# Varying a minibinder against pathogenesis-related protein 1B-like

The target is a pathogenesis-related protein 1B-like from the palm family, Arecaceae. Its binding site centres on an exposed β-strand, flanked by helices and loops that carry both hydrophobic and positively charged side chains.

Target sequence: MGFSKLGLALAAISAICLSFTNPSVAQNSPEDYLRPHNDARRAVGARVPPMRWDTTLERYALNYANQRARDCRLIHSGGRYGENLYMSSPSIATAARAVGAWVDERRFYNYRSNTCARGKVCGHYTQVVWRESVRVGCARVRCNNGNYFIICSYNPPGNISGRRPYLSDAEEALEAQEAAEVAEGAHALSSE

Starting minibinder sequence: MMEKYNITEERLEKIFIYKPKNLKINLLPVSDKKAPLFVEWDLDDKPQKGAIILDDDDYFFIV

Here is the predicted structure of the unmutated complex.
């Protein structure tokens, strides 16, 4: 009967021990990218569904990152996918730091006008929370100069000119009401 | 001016790999040294925008 208290202590020690492992290299798994993306999407609201990992996008991202490893220049691939890039010194070359840097642009984004504050950049945030972009794949490489290059590729691509990344609360409520009315009408017909 | 933001030629070379053409660093007042420095430059005659964050010896760059 006393091992439940000992079990709690061991669980706490285990959590501390996991914190002491060397996570900087391991902080590059699919989940390490997905979690901060989906946290940002959830913070917008239920109208922005979570992304899922896509291995085709991951392979595309890795192939391009390998091409950049020689010079580490932060140049977009020019392909058909949405794309966010991040380059850093080694100690902060993690998925969480890359996605966090992109998401932090939210503070400069004005949803109502669909604009970015003058002199700022917002396109990385708007891609992260782009409603239709439900697939993501990312890669990290160490460059020849010792820096790290991180890319995430998105499909469908976001940041379509003139469009907002997601619906307003009012637009989402209207969409939910219309969907409920359609489902109710279909049910009524089937009951006939 | 670059000394105020802890930006040296050496750090810029590590970030861009080369000397960026027509580099403009947006030096708006910042209360936090970790706030982004927004940058504009030309690459192959095309305008580029990005952000640089400096934190002691660490840095990151997004485009």
């Amino acid at each position: 009967m006393g091992f439940s208290k000992l079990g709690l202590a061991l669980a706490a020690i285990s959590a501390i021990c996991l914190s002491f492992t060397n996570p900087s290299v391991a902080q590059n798994s699919p989940e390490d990218y997905l979690r901060p993306h989906n946290d940002a999407r959830r913070a917008v609201g239920a109208r922005v569904p979570p992304m899922r990992w896509d291995t085709t996008l991951e392979r595309y991202a890795l192939n391009y990152a390998n091409q950049r490893a020689r010079d580490c220049r932060l140049i977009h691939s020019g392909g058909r996918y949405g794309e966010n890039l991040y380059m850093s010194s080694p100690s902060i070359a993690t998925a969480a730091r890359a996605v966090g840097a992109w998401v932090d642009e939210r503070r400069f984004y004005n949803y109502r006008s669909n604009t970015c504050a003058r002199g700022k950049v917002c396109g990385h945030y708007t891609q992260v929370v782009w409603r239709e972009s439900v697939r993501v794949g990312c890669a990290r490489v160490r460059c020849n100069n010792g820096n790290y290059f991180i890319i995430c590729s998105y499909n469908p691509p976001g940041n379509i000119s003139g469009r907002r990344p997601y619906l307003s609360d009012a637009e989402e409520a209207l969409e939910a009401q219309e969907a409920a009315e359609v489902a109710e009408g279909a049910h009524a017909l089937s009951s006939e | 001016m670059m000394e105020k933001y802890n930006i040296t030629e050496e750090r810029l070379e590590k970030i861009f790999i080369y000397k960026p053409k027509n580099l403009k660093i947006n030096l708006l007042p910042v209360s936090d040294k970790k706030a982004p420095l927004f940058v504009e430059w030309d690459l192959d005659d095309k305008p580029q925008k990005g952000a640089i964050i400096l934190d002691d010896d660490d840095y990151f760059f997004i485009v």

The binder's fourth strand pairs with the target strand, using backbone hydrogen bonds from binder Tyr59 and Phe61 to target Ser89 and Met87. All structures and binding effects described here are computed, not measured.

Each candidate is made from, and compared with, the current lead, the best design so far. The starting design holds that place first. Substitutions are always in the binder.

## Candidate 1: Asp58Met/Val63Lys

Asp58Met/Val63Lys, at opposite ends of the fourth strand, is predicted to impair binding. In the current lead, Asp58 hydrogen-bonds to target Ser89 and Ser91 and touches Ile92. Binder Val63 rests against target Leu74 while its backbone bonds to His76 and His124. The candidate cannot be placed reliably on the target, so its contacts are unknown, and neither substitution can be blamed alone.

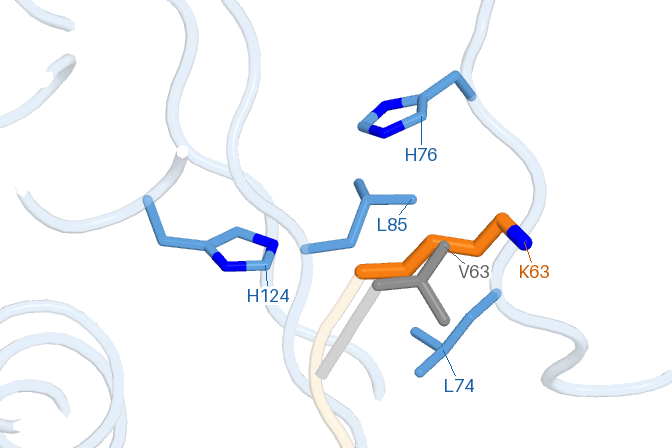
Val63Lys near target Leu74, His76, Leu85 and His124, with the old side chain in gray, the new one in orange and target residues in blue. These views use one predicted model apiece and draw its polar contacts as dashes; the description keeps to bonds found in a majority of the models.

## Candidate 2: Gly50Asn

Gly50Asn, in the third strand, gives a predicted loss. Binder Gly50 only grazes target Val121, and no dependable model of the complex emerges with asparagine. Glycine fits tight spaces and backbone shapes that other residues cannot, and either property might matter here.

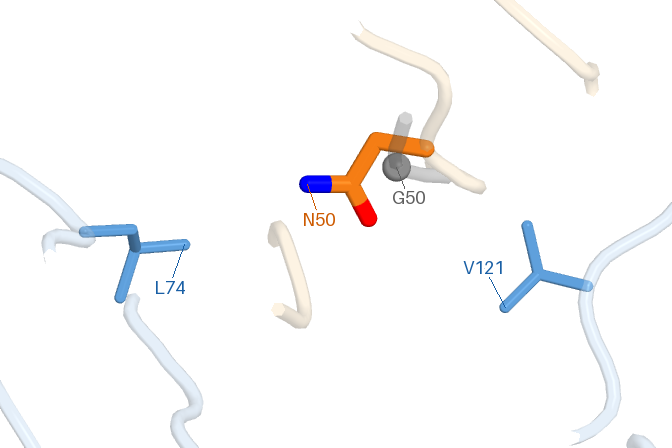
Gly50Asn with target Leu74 and Val121.

## Candidate 3: Lys14Met/Phe38Met

The Lys14Met/Phe38Met candidate is predicted to bind more weakly. Binder Lys14, in the first helix, makes a backbone hydrogen bond to target Asn147. Binder Phe38, in the second strand, nestles among target Phe108, Lys120 and Val121. A flexible methionine may cover that patch less well than a flat ring, but the candidate's placement is uncertain and the two effects cannot be separated. The starting design remains the current lead.

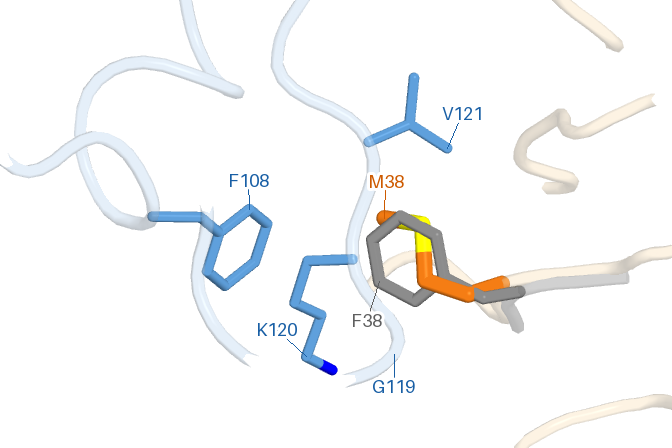
Phe38Met beside target Phe108, Gly119, Lys120 and Val121.

## Candidate 4: Phe60Glu

Phe60Glu, in the middle of the fourth strand, brings a large predicted gain. The phenylalanine lies against target Tyr86, Ser88, Ile92 and Ala101. Glutamate still touches Tyr86 and Ile92, and adds a hydrogen bond to Tyr86 and a salt bridge to target Arg97. Nearby, binder Tyr59 gains contact with target Ser88, and binder Val63 pairs its backbone with target Leu85.

The likely lesson is that a site occupied by a hydrophobic residue can hold unused polar partners, which a carboxylate is able to engage. This candidate becomes the current lead.

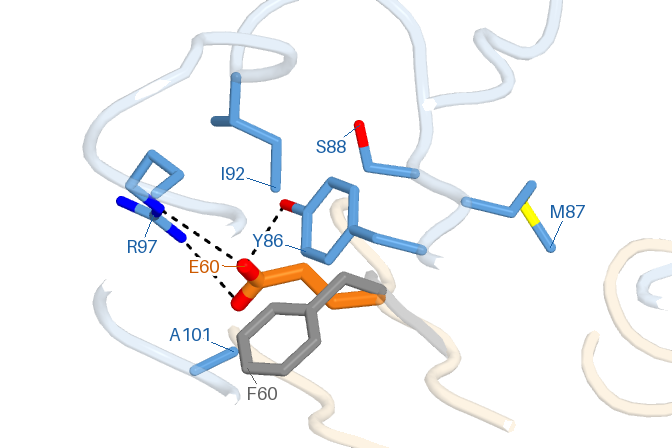
Phe60Glu among target Tyr86, Ser88, Ile92, Arg97 and Ala101.

## Candidate 5: Ile15Arg

Ile15Arg, in the first helix, is predicted to impair binding severely. Binder Ile15 makes a hydrophobic contact with target Met87 on the central strand. The arginine variant has no trustworthy bound structure, but a long, charged side chain plausibly suits that nonpolar neighbour poorly.

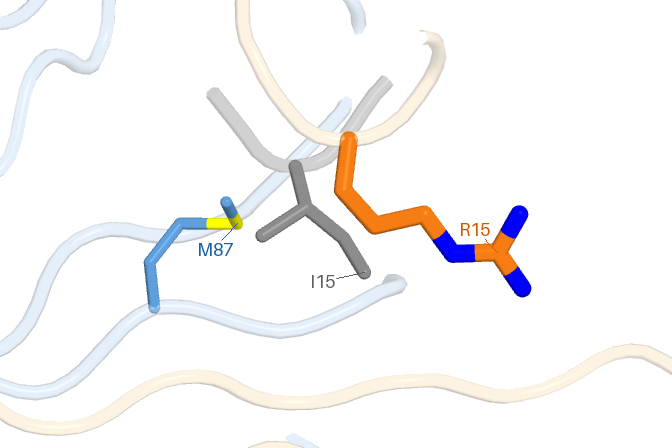
Ile15Arg next to target Met87.

## Candidate 6: Tyr59Asn

With Tyr59Asn, in the fourth strand, the binder is predicted to bind far more weakly. Besides its backbone bonds to target Ser89, binder Tyr59 lies across target Met87, Ser88, Ser89 and Asn147 and hydrogen-bonds to Asn147. Asparagine could in principle keep the backbone bonds, but is probably too small to replace the ring's packing. Its actual contacts are unresolved.

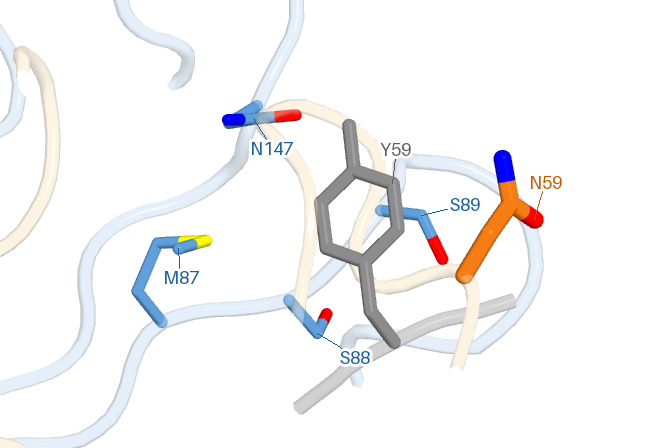
Tyr59Asn laid onto the earlier design's pose, with target Met87, Ser88, Ser89 and Asn147.

## Candidate 7: Gly50Ile

Gly50Ile produces a large predicted loss, and the modelling settles on no reliable complex. Glycine's faint contact with target Val121 hardly explains this. Since both polar asparagine and hydrophobic isoleucine fare badly, the constraint seems to be space or backbone geometry rather than polarity.

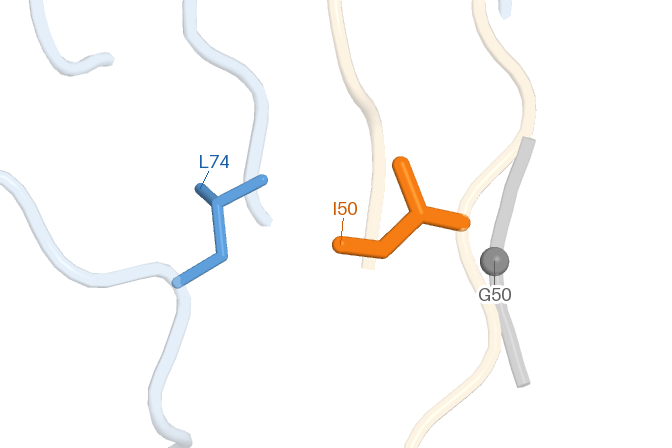
Gly50Ile near target Leu74.

## Candidate 8: Tyr59Asn/Ile62Lys

The fourth-strand pair Tyr59Asn/Ile62Lys is predicted to impair binding greatly. It removes the tyrosine ring and puts a charge where binder Ile62 meets target Ala101 and His124, leaving the bound arrangement uncertain. Because Tyr59Asn alone gives a large predicted loss, this candidate says little about lysine. The current lead still carries only Phe60Glu.

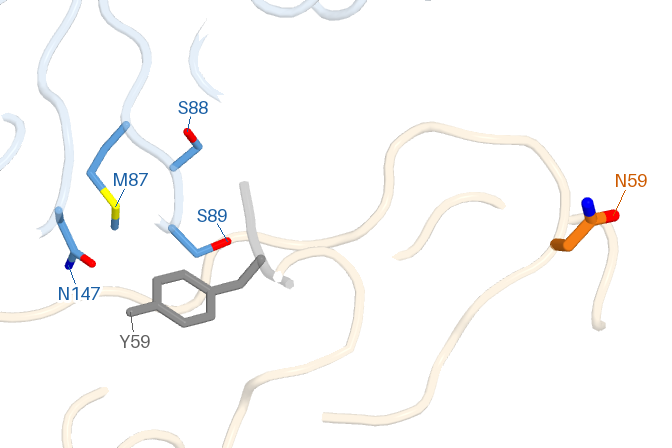
Tyr59Asn from the double variant, overlaid on the earlier design's pose beside target Met87, Ser88, Ser89 and Asn147.

## Candidate 9: Asp58Leu

Asp58Leu is predicted to improve binding. Leucine gives up aspartate's hydrogen bonds to target Ser89 and Ser91 while keeping the contact with Ile92. Backbone bonds from binder Lys14 to target Asn147 and from binder Val63 to target His76 also disappear.

Hydrogen bonds at an interface replace bonds to water, so their net value can be small. Leucine probably matches target Ile92 better and costs less to remove from solvent. Asp58Leu joins Phe60Glu in the current lead.

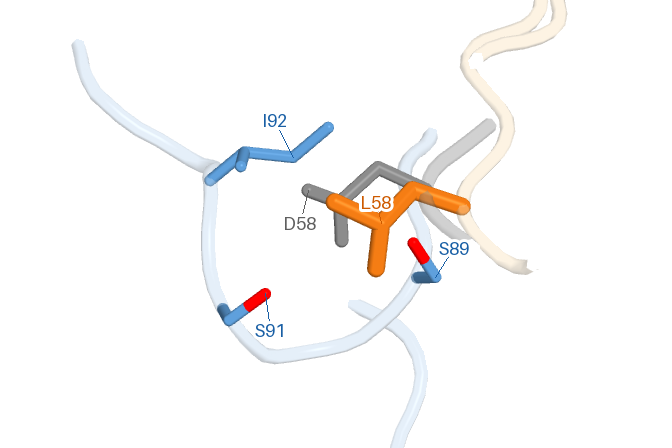
Asp58Leu with target Ser89, Ser91 and Ile92.

## Candidate 10: Phe38Asp

Phe38Asp results in a predicted loss. Aspartate forms a salt bridge with target Lys120 and a hydrogen bond to the backbone of target Val121, and binder Lys14 regains its bond to target Asn147. However, the ring's packing against target Phe108 and Val121 is gone. The new polar contacts apparently do not repay that lost hydrophobic cover.

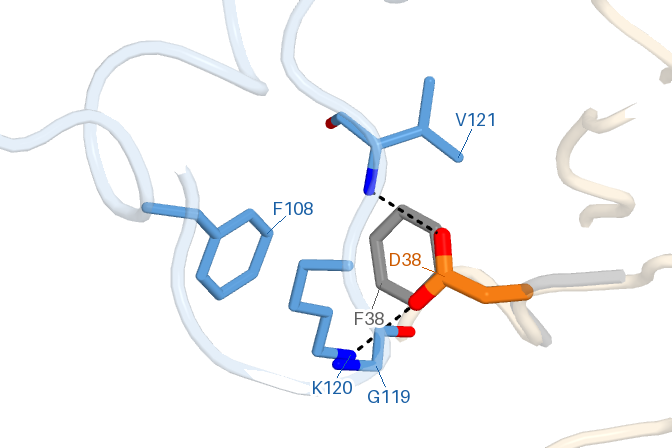
Phe38Asp facing target Phe108, Gly119, Lys120 and Val121.

## Candidate 11: Ile62Tyr

Ile62Tyr leaves predicted binding about the same. Both side chains contact target Tyr86, Ala101, Trp102 and His124. The site seems to have room for a ring without offering it a new partner, and the current lead keeps isoleucine.

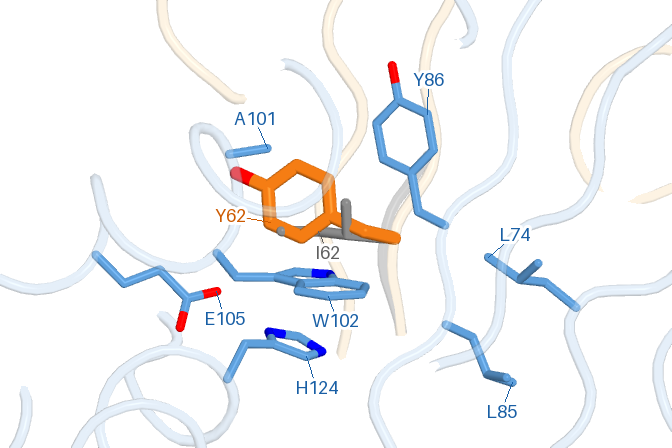
Ile62Tyr amid target residues including Tyr86, Ala101, Trp102 and His124.

## Candidate 12: Ile17Leu/Tyr18Glu

With Ile17Leu/Tyr18Glu, in the loop after the first helix, the design is predicted to bind more weakly. Both original residues lean on target Arg73. Leucine keeps that contact and also reaches target Cys72, while glutamate trades tyrosine's packing for a salt bridge to Arg73. Elsewhere, binder Asn26 loses its hydrogen bond to the backbone of target Gly119. An aromatic ring may serve this arginine better than an opposite charge, though neither substitution is tested alone.

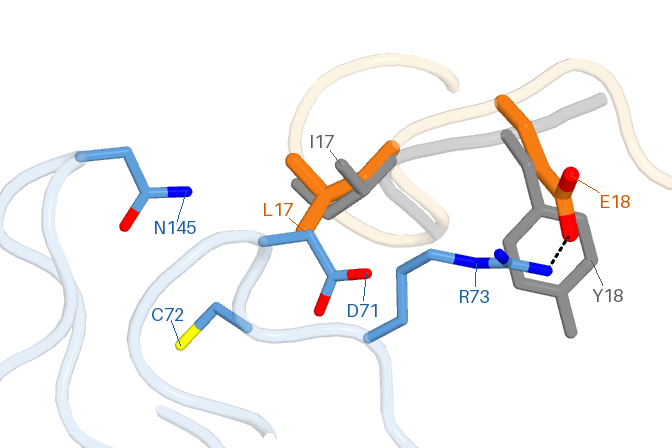
Ile17Leu/Tyr18Glu near target Asp71, Cys72, Arg73 and Asn145.

## Candidate 13: Ile17Gly/Tyr18Phe

Ile17Gly/Tyr18Phe is predicted to be roughly neutral. Glycine replaces side-chain packing on target Arg73 with a backbone hydrogen bond, and phenylalanine keeps a ring against that arginine. Binder Leu28 also picks up contact with target Lys120. The isoleucine side chain and tyrosine hydroxyl appear dispensable together, although opposing effects could be cancelling. The pair is not carried forward.

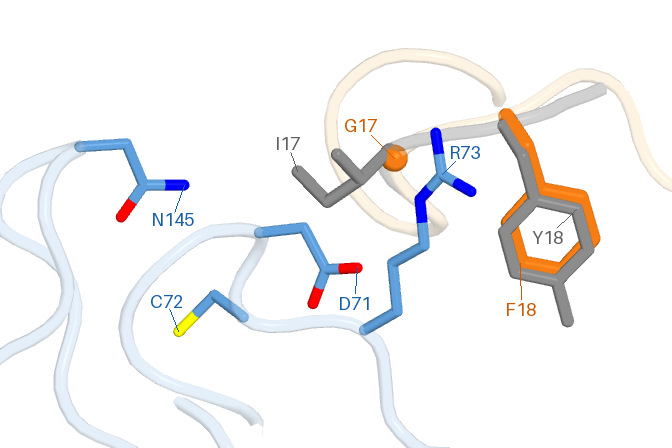
Ile17Gly/Tyr18Phe near target Asp71, Cys72, Arg73 and Asn145.

## Candidate 14: Phe38Tyr

Phe38Tyr makes no clear difference to predicted binding. Tyrosine preserves the contacts with target Phe108, Lys120 and Val121, while target Gly119 loses both its contact with the ring and its hydrogen bond from binder Asn26. Set beside Phe38Asp, this suggests that aromatic coverage is the important feature here. The current lead retains phenylalanine.

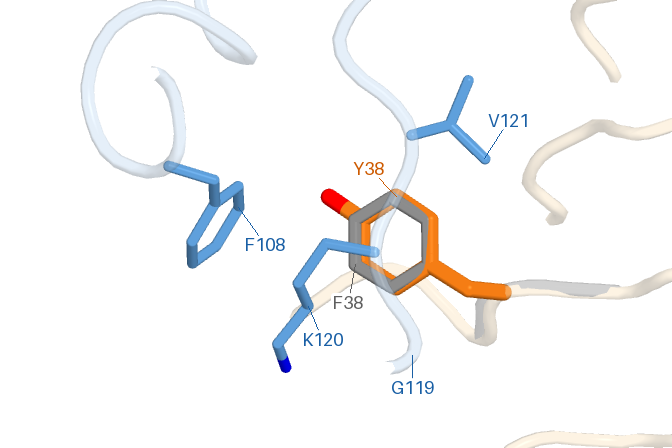
Phe38Tyr beside target Phe108, Gly119, Lys120 and Val121.

## Candidate 15: Pro36Ile/Asp56Gly

The Pro36Ile/Asp56Gly candidate is predicted to bind far more tightly. Neither original residue touches the target consistently. The new Ile36, in the second strand, only brushes target Arg107, and Gly56, in a binder loop, still has no lasting contact. Elsewhere, binder Ile17 gains contact with target Cys72 and a backbone hydrogen bond to Arg73, and binder Leu28 meets target Phe108.

Direct contacts do not explain so large an effect. Isoleucine generally suits a strand better than proline, and glycine can ease a turn, so the binder may settle into a better shape. The credit cannot be divided, and both substitutions enter the current lead.

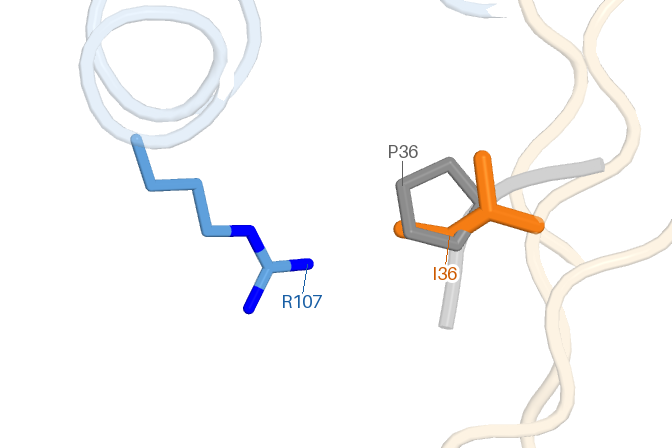
Pro36Ile with target Arg107.

## Candidate 16: Val63Ser

Val63Ser, at the binder's C-terminus, leaves predicted binding essentially unchanged. Serine keeps the contact with target Leu74 and the backbone bonds to target Leu85 and His124. It loses valine's packing against Leu85 but adds hydrogen bonds to target His76. The exchange appears even, and valine stays.

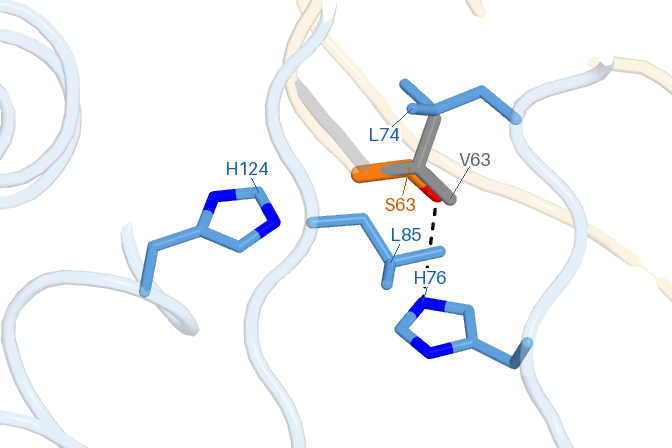
Val63Ser among target Leu74, His76, Leu85 and His124.

## The resulting design

The best design is candidate 15, which carries Pro36Ile/Asp56Gly/Asp58Leu/Phe60Glu and is predicted to bind far more tightly than the start. Its interface is modelled with confidence.

Final sequence: MMEKYNITEERLEKIFIYKPKNLKINLLPVSDKKAILFVEWDLDDKPQKGAIILDGDLYEFIV

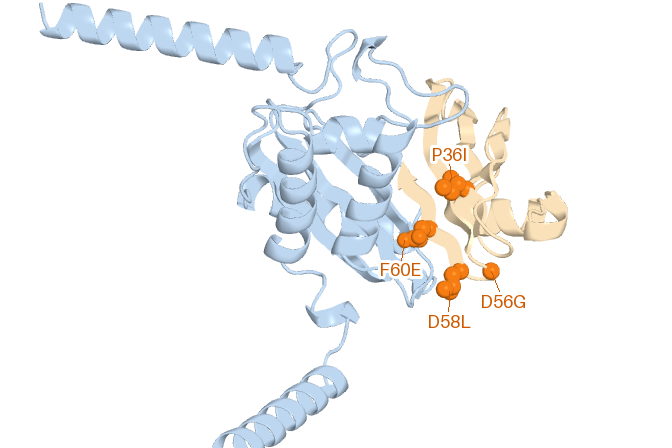
The whole final complex, with the target in pale blue, the binder in pale orange and side chains that differ from the start as orange spheres.

## What this target wants from a binder

The predictions favor a binder strand whose backbone pairs with target Leu85, Met87 and Ser89. Along it, they favor leucine at 58 against target Ile92, tyrosine at 59 reaching target Met87 and Asn147, and glutamate at 60 for target Tyr86 and Arg97. Binder Phe61 covers target Leu74 and Met87 but is never varied. Position 62 accepts isoleucine or tyrosine, and 63 accepts valine or serine.

Around that strand, the models favor an aromatic ring at binder position 38 for target Phe108, Lys120 and Val121, and possibly another at 18 for target Arg73. They also prefer binder Ile15 beside target Met87, glycine at 50, and the Ile36/Gly56 combination, whose benefit seems indirect.

The predictions argue against enlarging binder Gly50, replacing Ile15 with arginine, or exchanging the rings at 38 and 59 for small polar groups. A nearby positive charge is not reason enough to add an acid: that choice brings a predicted gain at position 60, where a salt bridge comes with a hydrogen bond and retained packing, but a predicted loss at 38, where it uncovers a hydrophobic patch.